# Mutations in a minibinder against a bacterial calcium-binding protein

The target was a bacterial calcium-binding protein, or possibly one domain of it.

Target sequence: MARRVDQGKTRRAHTGPKRLSTRQLNELVEDAILDAHDESEQRVGFHAVLEEHLAVPFTTTILGMSVEVEGVDFNDAEEIVAICRRGRHRQLISLADLPLPSPPPRGWEWVQAYRHWIRGGR

Starting binder sequence: SNEKYKEIVREMLKLKGGFYRNFFKVAKKLSDEELEELLEAIEELYEEALKEPDSPEQRRIRRRFLVMDTIVQLVLKKRAKARRQ

Co-folded model of the target and the binder:
Amino acid sequence: MARRVDQGKTRRAHTGPKRLSTRQLNELVEDAILDAHDESEQRVGFHAVLEEHLAVPFTTTILGMSVEVEGVDFNDAEEIVAICRRGRHRQLISLADLPLPSPPPRGWEWVQAYRHWIRGGR
Amino acid sequence: SNEKYKEIVREMLKLKGGFYRNFFKVAKKLSDEELEELLEAIEELYEEALKEPDSPEQRRIRRRFLVMDTIVQLVLKKRAKARRQ
Repeated sequence: MARRVDQGKTRRAHTGPKRLSTRQLNELVEDAILDAHDESEQRVGFHAVLEEHLAVPFTTTILGMSVEVEGVDFNDAEEIVAICRRGRHRQLISLADLPLPSPPPRGWEWVQAYRHWIRGGR
Repeated sequence: SNEKYKEIVREMLKLKGGFYRNFFKVAKKLSDEELEELLEAIEELYEEALKEPDSPEQRRIRRRFLVMDTIVQLVLKKRAKARRQ
């Protein structure tokens, strides 16, 4: 049985997503973009790590409504999007803008790394 | 059989540099039907790779499989979009 990431460390598991230091984010970005040179290739690398690590489905709230995130994809502009479902309605929401729930899904750190990368690695 | 495509995957995994660029070139030359066979080969070899003990090298190899899958899906998506226009 795999050990849970938050097990035994968390005193405030439900106050929001855990914060990562700039060093931690940079290490995740370097991992995600290994062998990738331009931004298009780097975005493919991020899609691959998100597909590998981000646990789906998970529920989050957008504009006061509960939606189920079923996975990630690329939109026509080759940006990474979350595939969101509410009932029979499906919508693609930029992963950069997607609110994460509390507690966050496994692999949430890679979402934060992706956002860090979009912002220029700061 | 998909042995031709498995050999393509194995050659891509051996690359030291230019992995993304070379795999994009390979994928763009193949028809939709050939890409589906390539996806099957990627999936079969990925399942075998998952049996290996975890290590930095094995994590790097597994990542390349996922990158190849992503690239094939992008090529297919772009082709489908072009047909709708």

All structures and binding outcomes described here were predicted by computation, and none was measured.

## Thr70Gln

The prediction was that Thr70Gln, in the binder's fourth helix, would weaken binding. Threonine had rested against target Val44, His47 and Phe74 and hydrogen-bonded to the histidine. Glutamine touched only target His47 and Ala48, and the binder shifted, suggesting that the longer polar side chain fitted poorly. The starting design remained the baseline.

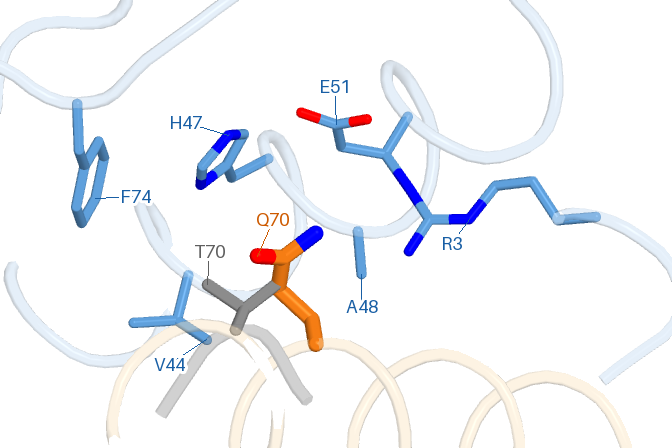
Thr70Gln near target Val44, His47, Ala48 and Phe74, with the old side chain gray, the new one orange and target residues blue. These views use one predicted model apiece and draw its polar contacts as dashes; a bond that most other predictions lack is treated as absent in the text.

## Tyr20Gln and Leu74Val

Together, Tyr20Gln and Leu74Val were expected to weaken binding greatly. In the binder's second helix, Tyr20 had covered target Asp35, Ala36, Glu41 and Val44. Glutamine kept only the last two, adding a hydrogen bond to the Glu41 backbone. In the fourth helix, Val74 still touched target Phe74. Reduced packing may explain the loss, but neither mutation could be blamed alone.

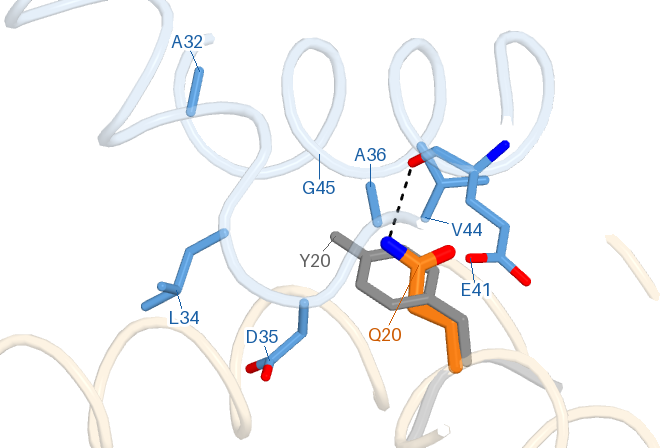
Tyr20Gln beside target Asp35, Ala36, Glu41 and Val44.

## Arg60Trp and Lys77Arg

Modelling Arg60Trp with Lys77Arg, both in the fourth helix, gave impaired binding. Arg60 had only grazed target Leu34, and tryptophan found no lasting partner. Arg77 kept the salt bridge to target Asp73, added one to Asp76 and engaged target Phe74. These gains did not explain the decline, although removing a positive charge near an acidic surface may have contributed.

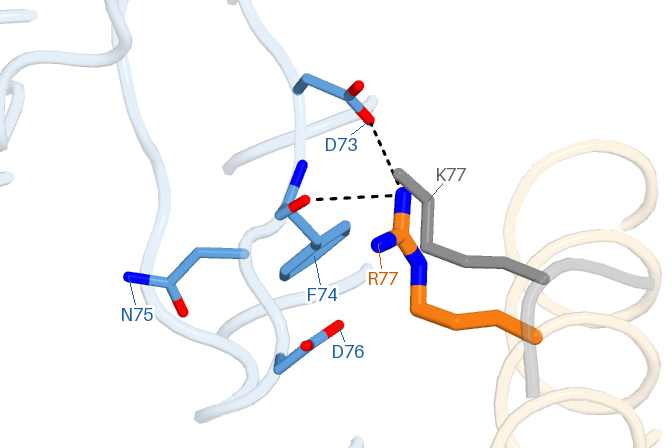
Lys77Arg with target Asp73, Phe74 and Asp76.

## Arg21Asp and Leu74Ala

The predicted consequence of Arg21Asp with Leu74Ala was roughly preserved binding, and the pair was not kept. Binder position 21, in the second helix, only brushed target Glu41 with either charge. Ala74 lost leucine's contact with target Phe74, which therefore seemed dispensable in this combination.

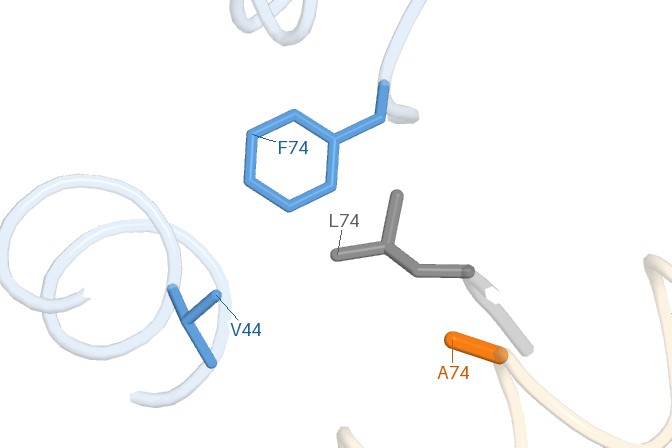
Leu74Ala opposite target Val44 and Phe74.

## Thr70Val

The calculations suggested that Thr70Val would strengthen binding. Valine resembles threonine in shape but has a methyl in place of the hydroxyl. It gave up the hydrogen bond to target His47, kept the packing against target Val44, His47 and Phe74, and added Ala48. This largely nonpolar patch apparently valued a compact hydrophobic group above the hydrogen bond. The variant became the baseline.

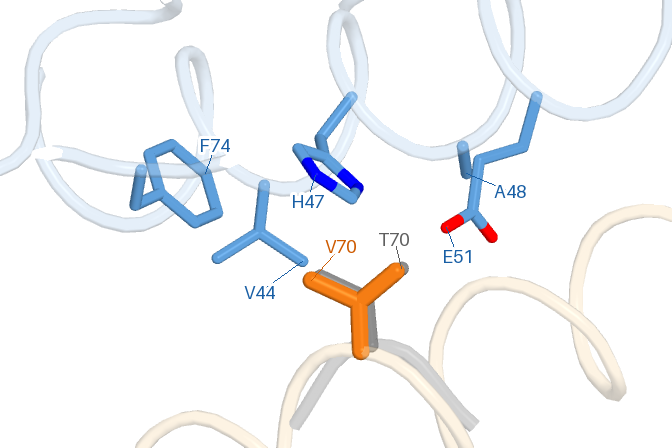
Thr70Val among target Val44, His47, Ala48 and Phe74.

## Gly17Glu and Leu66Ile

Gly17Glu with Leu66Ile was expected to improve binding. Binder position 17, in a loop, had no persistent target contact before or after. In the fourth helix, Ile66 kept leucine's contact with target Glu52 and also reached Ala48. That packing was a plausible cause, though an indirect effect of the loop mutation could not be excluded. Both mutations joined the baseline.

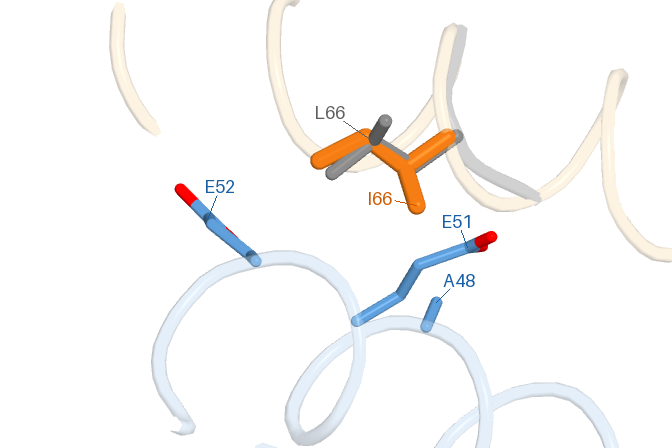
Leu66Ile against target Ala48, Glu51 and Glu52.

## Arg63Gln

For Arg63Gln, the model returned severely impaired binding. From the fourth helix, arginine had formed salt bridges with target Asp31 and Glu52, hydrogen-bonded to the Asp31 backbone and lain against Val49. Glutamine managed only a hydrogen bond to the backbone of target Ala32, and the binder moved. Arginine's charge and reach probably anchored this part of the interface, and it was retained.

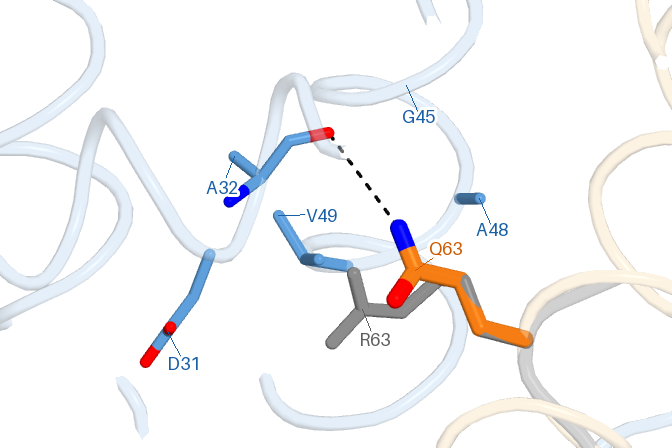
Arg63Gln near target Asp31, Ala32 and Val49, with the old binder laid onto the new pose.

## Lys78Arg

The computed consequence of Lys78Arg was stronger binding. This fourth-helix residue kept its salt bridge to target Glu78 and gained a hydrogen bond to target Ser40, probably because arginine's broad guanidinium group could serve both partners. Nearby, binder Leu74 met target Glu78, while binder Lys81 and Arg84 gained a hydrogen bond and a salt bridge, respectively, with target Asp76. The mutation was carried forward.

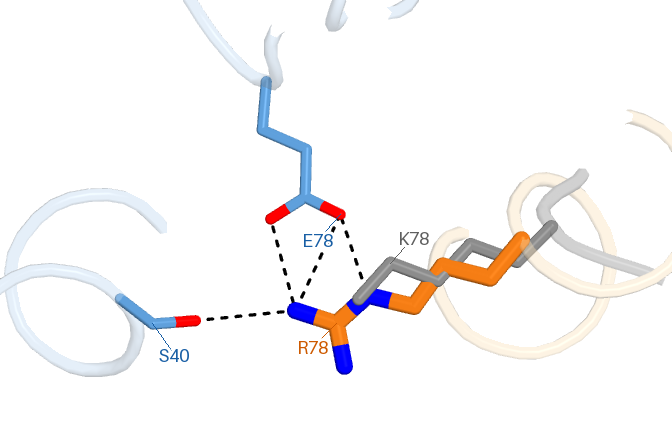
Lys78Arg with target Ser40 and Glu78.

## Arg64Asn

The prediction for Arg64Asn was little change in binding. The shorter, neutral side chain lost the salt bridge from the fourth helix to target Asp35 and formed nothing steady in its place. That bridge seemed far less important than the contacts of neighboring Arg63. The baseline stood.

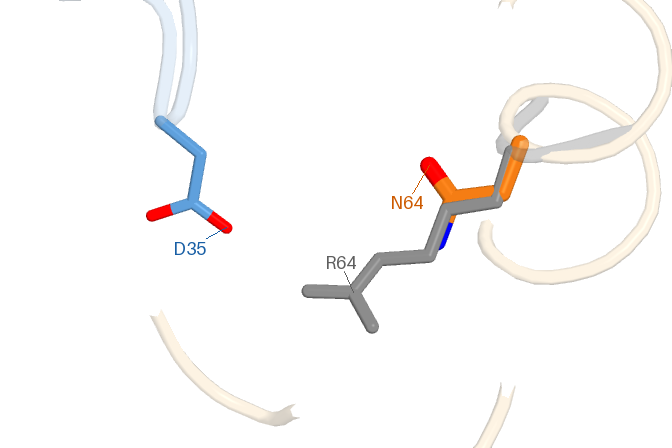
Arg64Asn opposite target Asp35.

## Asp69Tyr

Asp69Tyr was expected to leave binding about as it was. In the fourth helix, Asp69 had sat close to the like charge of target Glu51. Tyrosine removed that pairing but made no stable contact of its own, and it was not adopted.

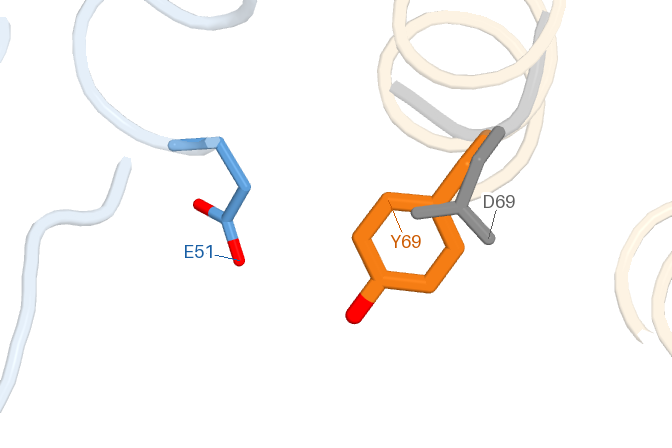
Asp69Tyr near target Glu51.

## Ile66Val

Modelling Ile66Val gave essentially unaltered binding. The smaller valine still met target Ala48 and Glu51 but no longer reached Glu52, suggesting that a shorter branched side chain was sufficient. Isoleucine stayed in the baseline.

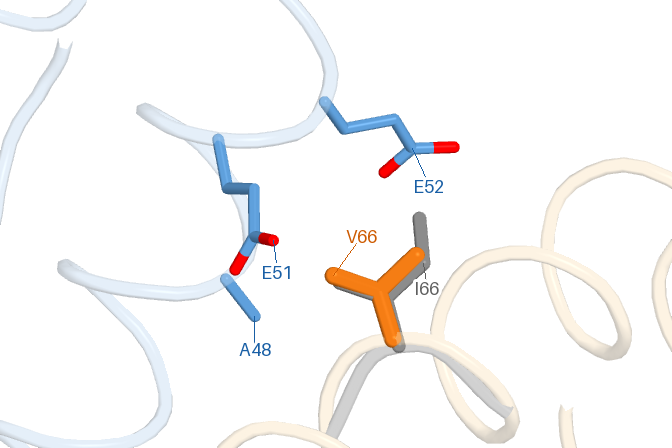
Ile66Val beside target Ala48, Glu51 and Glu52.

## Ile71Asp and Arg78Lys

The predicted consequence of Ile71Asp with Arg78Lys was greatly weakened binding. In the baseline's fourth helix, Ile71 had rested on target Val44, and Arg78 had engaged target Ser40 and Glu78. The variant could not be placed reliably, so its contacts were unknown. Restoring lysine undid an earlier gain, but designs with Lys78 had docked before. This pointed to Asp71, a charge facing a nonpolar side chain, as the likely larger problem.

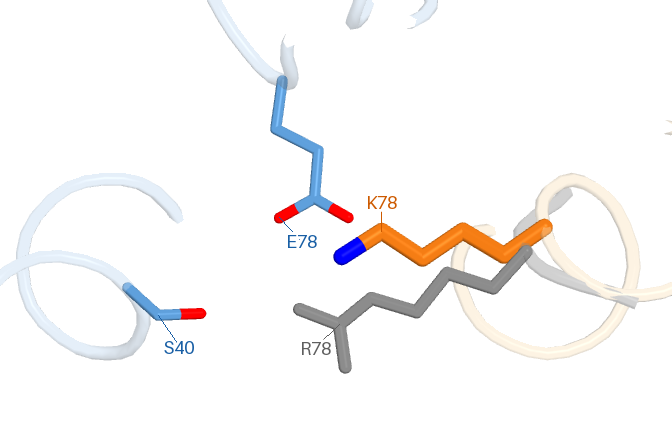
Arg78Lys near target Ser40 and Glu78, with the variant laid onto the earlier design's pose.

## Val70Tyr

The calculations indicated that Val70Tyr would weaken binding sharply. Tyrosine still touched target His47 and Phe74 and hydrogen-bonded to Glu51, but it lost valine's contacts with target Val44 and Ala48. Binder Ile66 also parted from target Glu52. Together with the glutamine result, this suggested a site with little room for long side chains.

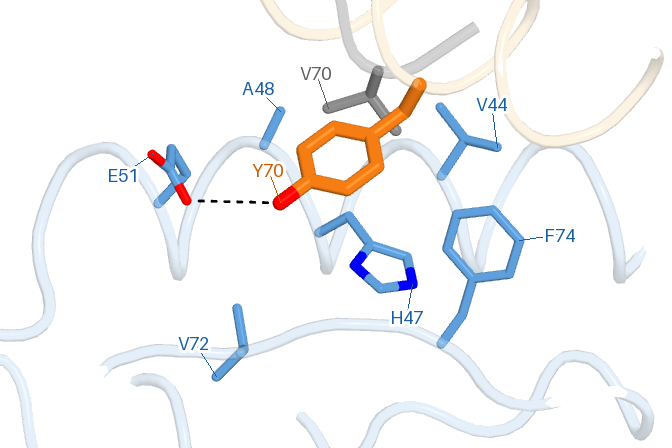
Val70Tyr among target Val44, His47, Ala48, Glu51 and Phe74.

## Asp69Thr

Asp69Thr was expected to make little difference to binding. Threonine removed the negative charge near target Glu51 without finding a regular partner, and binder Ile66 lost its contact with that glutamate. The mutation was not kept.

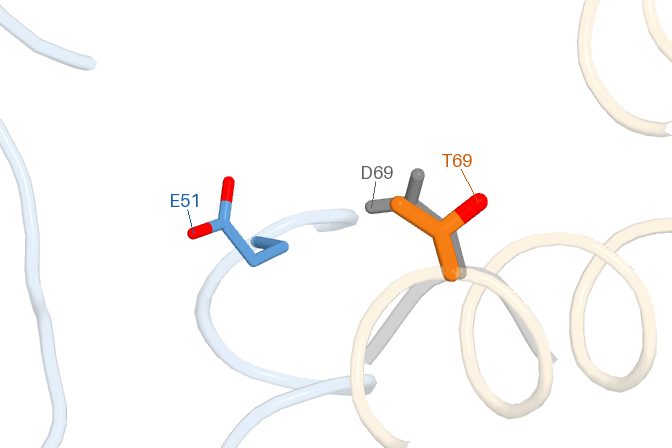
Asp69Thr near target Glu51.

## Asp69Gly

For Asp69Gly, the model returned about the same binding, and the baseline stayed. Glycine had no lasting target contact. Since tyrosine, threonine and glycine all removed the charge without clear benefit, any repulsion from target Glu51 was probably minor.

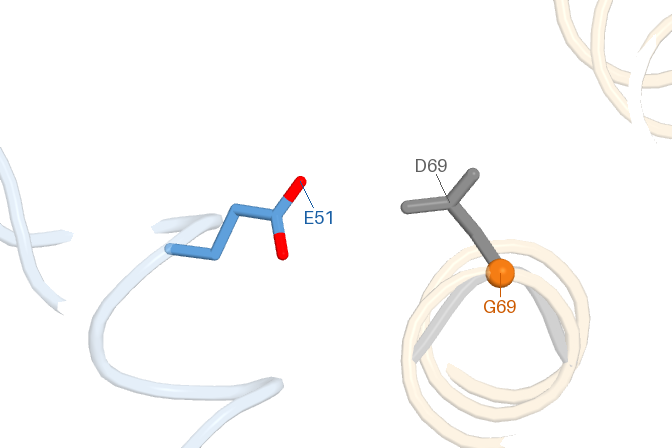
Asp69Gly near target Glu51.

## Tyr20Phe

The computed consequence of Tyr20Phe was largely preserved binding. Phenylalanine covered the same target residues as tyrosine, namely Asp35, Ala36, Glu41, Val44 and Gly45, so the hydroxyl appeared to add little. Tyrosine was retained.

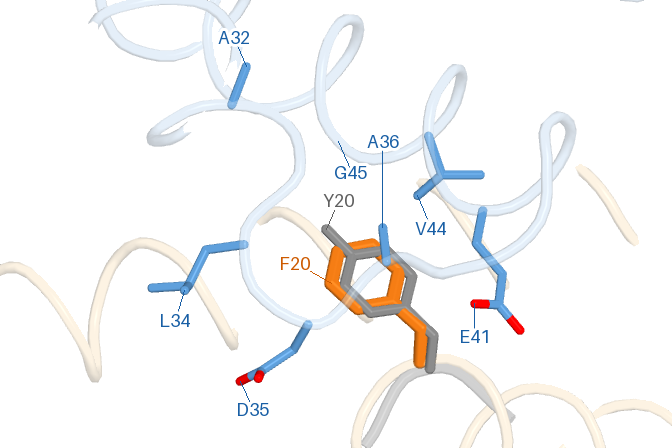
Tyr20Phe against target Asp35, Ala36, Glu41, Val44 and Gly45.

## Arg78Phe and Arg84Tyr

The prediction was that Arg78Phe with Arg84Tyr would weaken binding greatly. Toward the end of the fourth helix, Arg78 had held target Ser40 and Glu78, and Arg84 had paired with target Asp76. Neither aromatic replacement kept a steady contact. This acidic region seemed to need positive partners, although the cost could not be divided between the mutations.

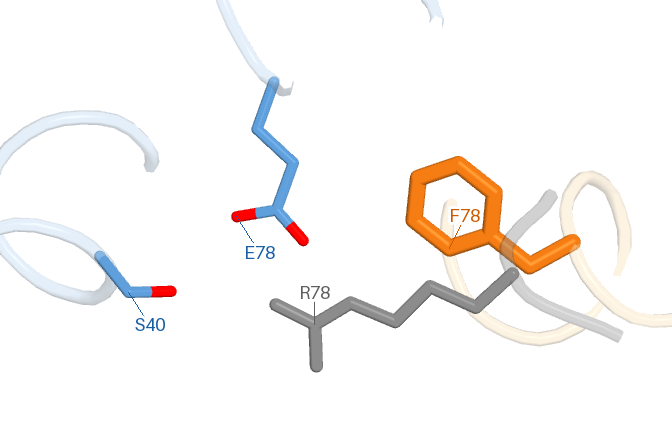
Arg78Phe opposite target Ser40 and Glu78.

## Tyr20Ser

Tyr20Ser was expected to leave binding much the same, and it was not adopted. Serine lost most of the ring's packing but still touched target Glu41 and hydrogen-bonded to the backbone of target Asp35. Binder Phe19, Phe24 and Arg64 gained packing on those same residues, perhaps compensating. A ring was thus apparently optional, which left the large loss from Tyr20Gln with Leu74Val without a simple explanation.

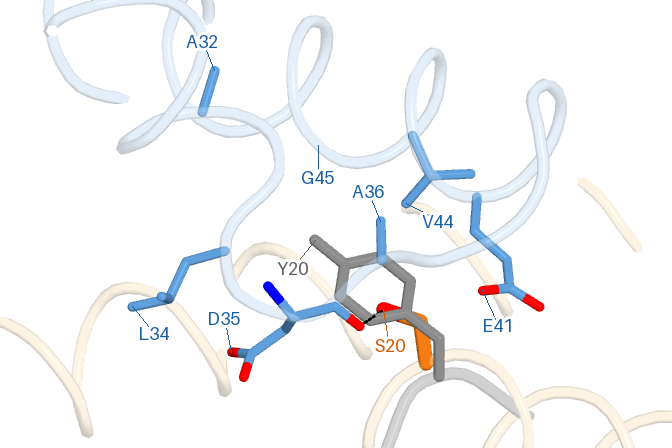
Tyr20Ser beside target Asp35, Ala36, Glu41 and Val44.

## Gly17Glu, Leu66Ile, Thr70Val and Lys78Arg together

The best design carried Gly17Glu, Leu66Ile, Thr70Val and Lys78Arg. It was predicted to bind far better than the starting design, with a confidently modelled interface.

Final binder sequence: SNEKYKEIVREMLKLKEGFYRNFFKVAKKLSDEELEELLEAIEELYEEALKEPDSPEQRRIRRRFIVMDVIVQLVLKRRAKARRQ

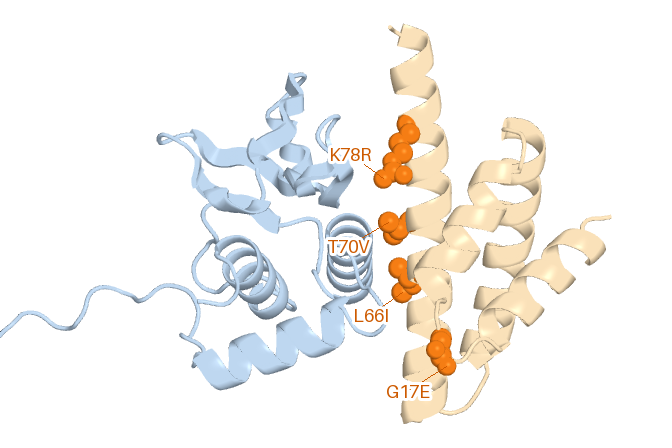
The final complex, with the target pale blue, the binder pale orange and the side chains that differ from the start as orange spheres.

## What the predictions favored

The predictions favored a fourth helix with a compact nonpolar center and positive charges on either side. Valine was the best residue tried at binder position 70, against target Val44, His47, Ala48 and Phe74. It was flanked by nonpolar Ile71 and by position 66, where isoleucine and valine served about equally. On one side, binder Arg63 bridged target Asp31 and Glu52. On the other, binder Arg78 engaged target Ser40 and Glu78 and outperformed lysine, while binder Lys77, Lys81 and Arg84 met target Asp73 and Asp76.

Binder positions 64 and 69 tolerated the replacements tried, and position 20 accepted phenylalanine or serine. The predictions argued against long or bulky side chains at position 70 and against giving up Arg63. On the less direct evidence of paired mutations, they also disfavored an acidic residue at position 71 and aromatic rings in place of Arg78 and Arg84.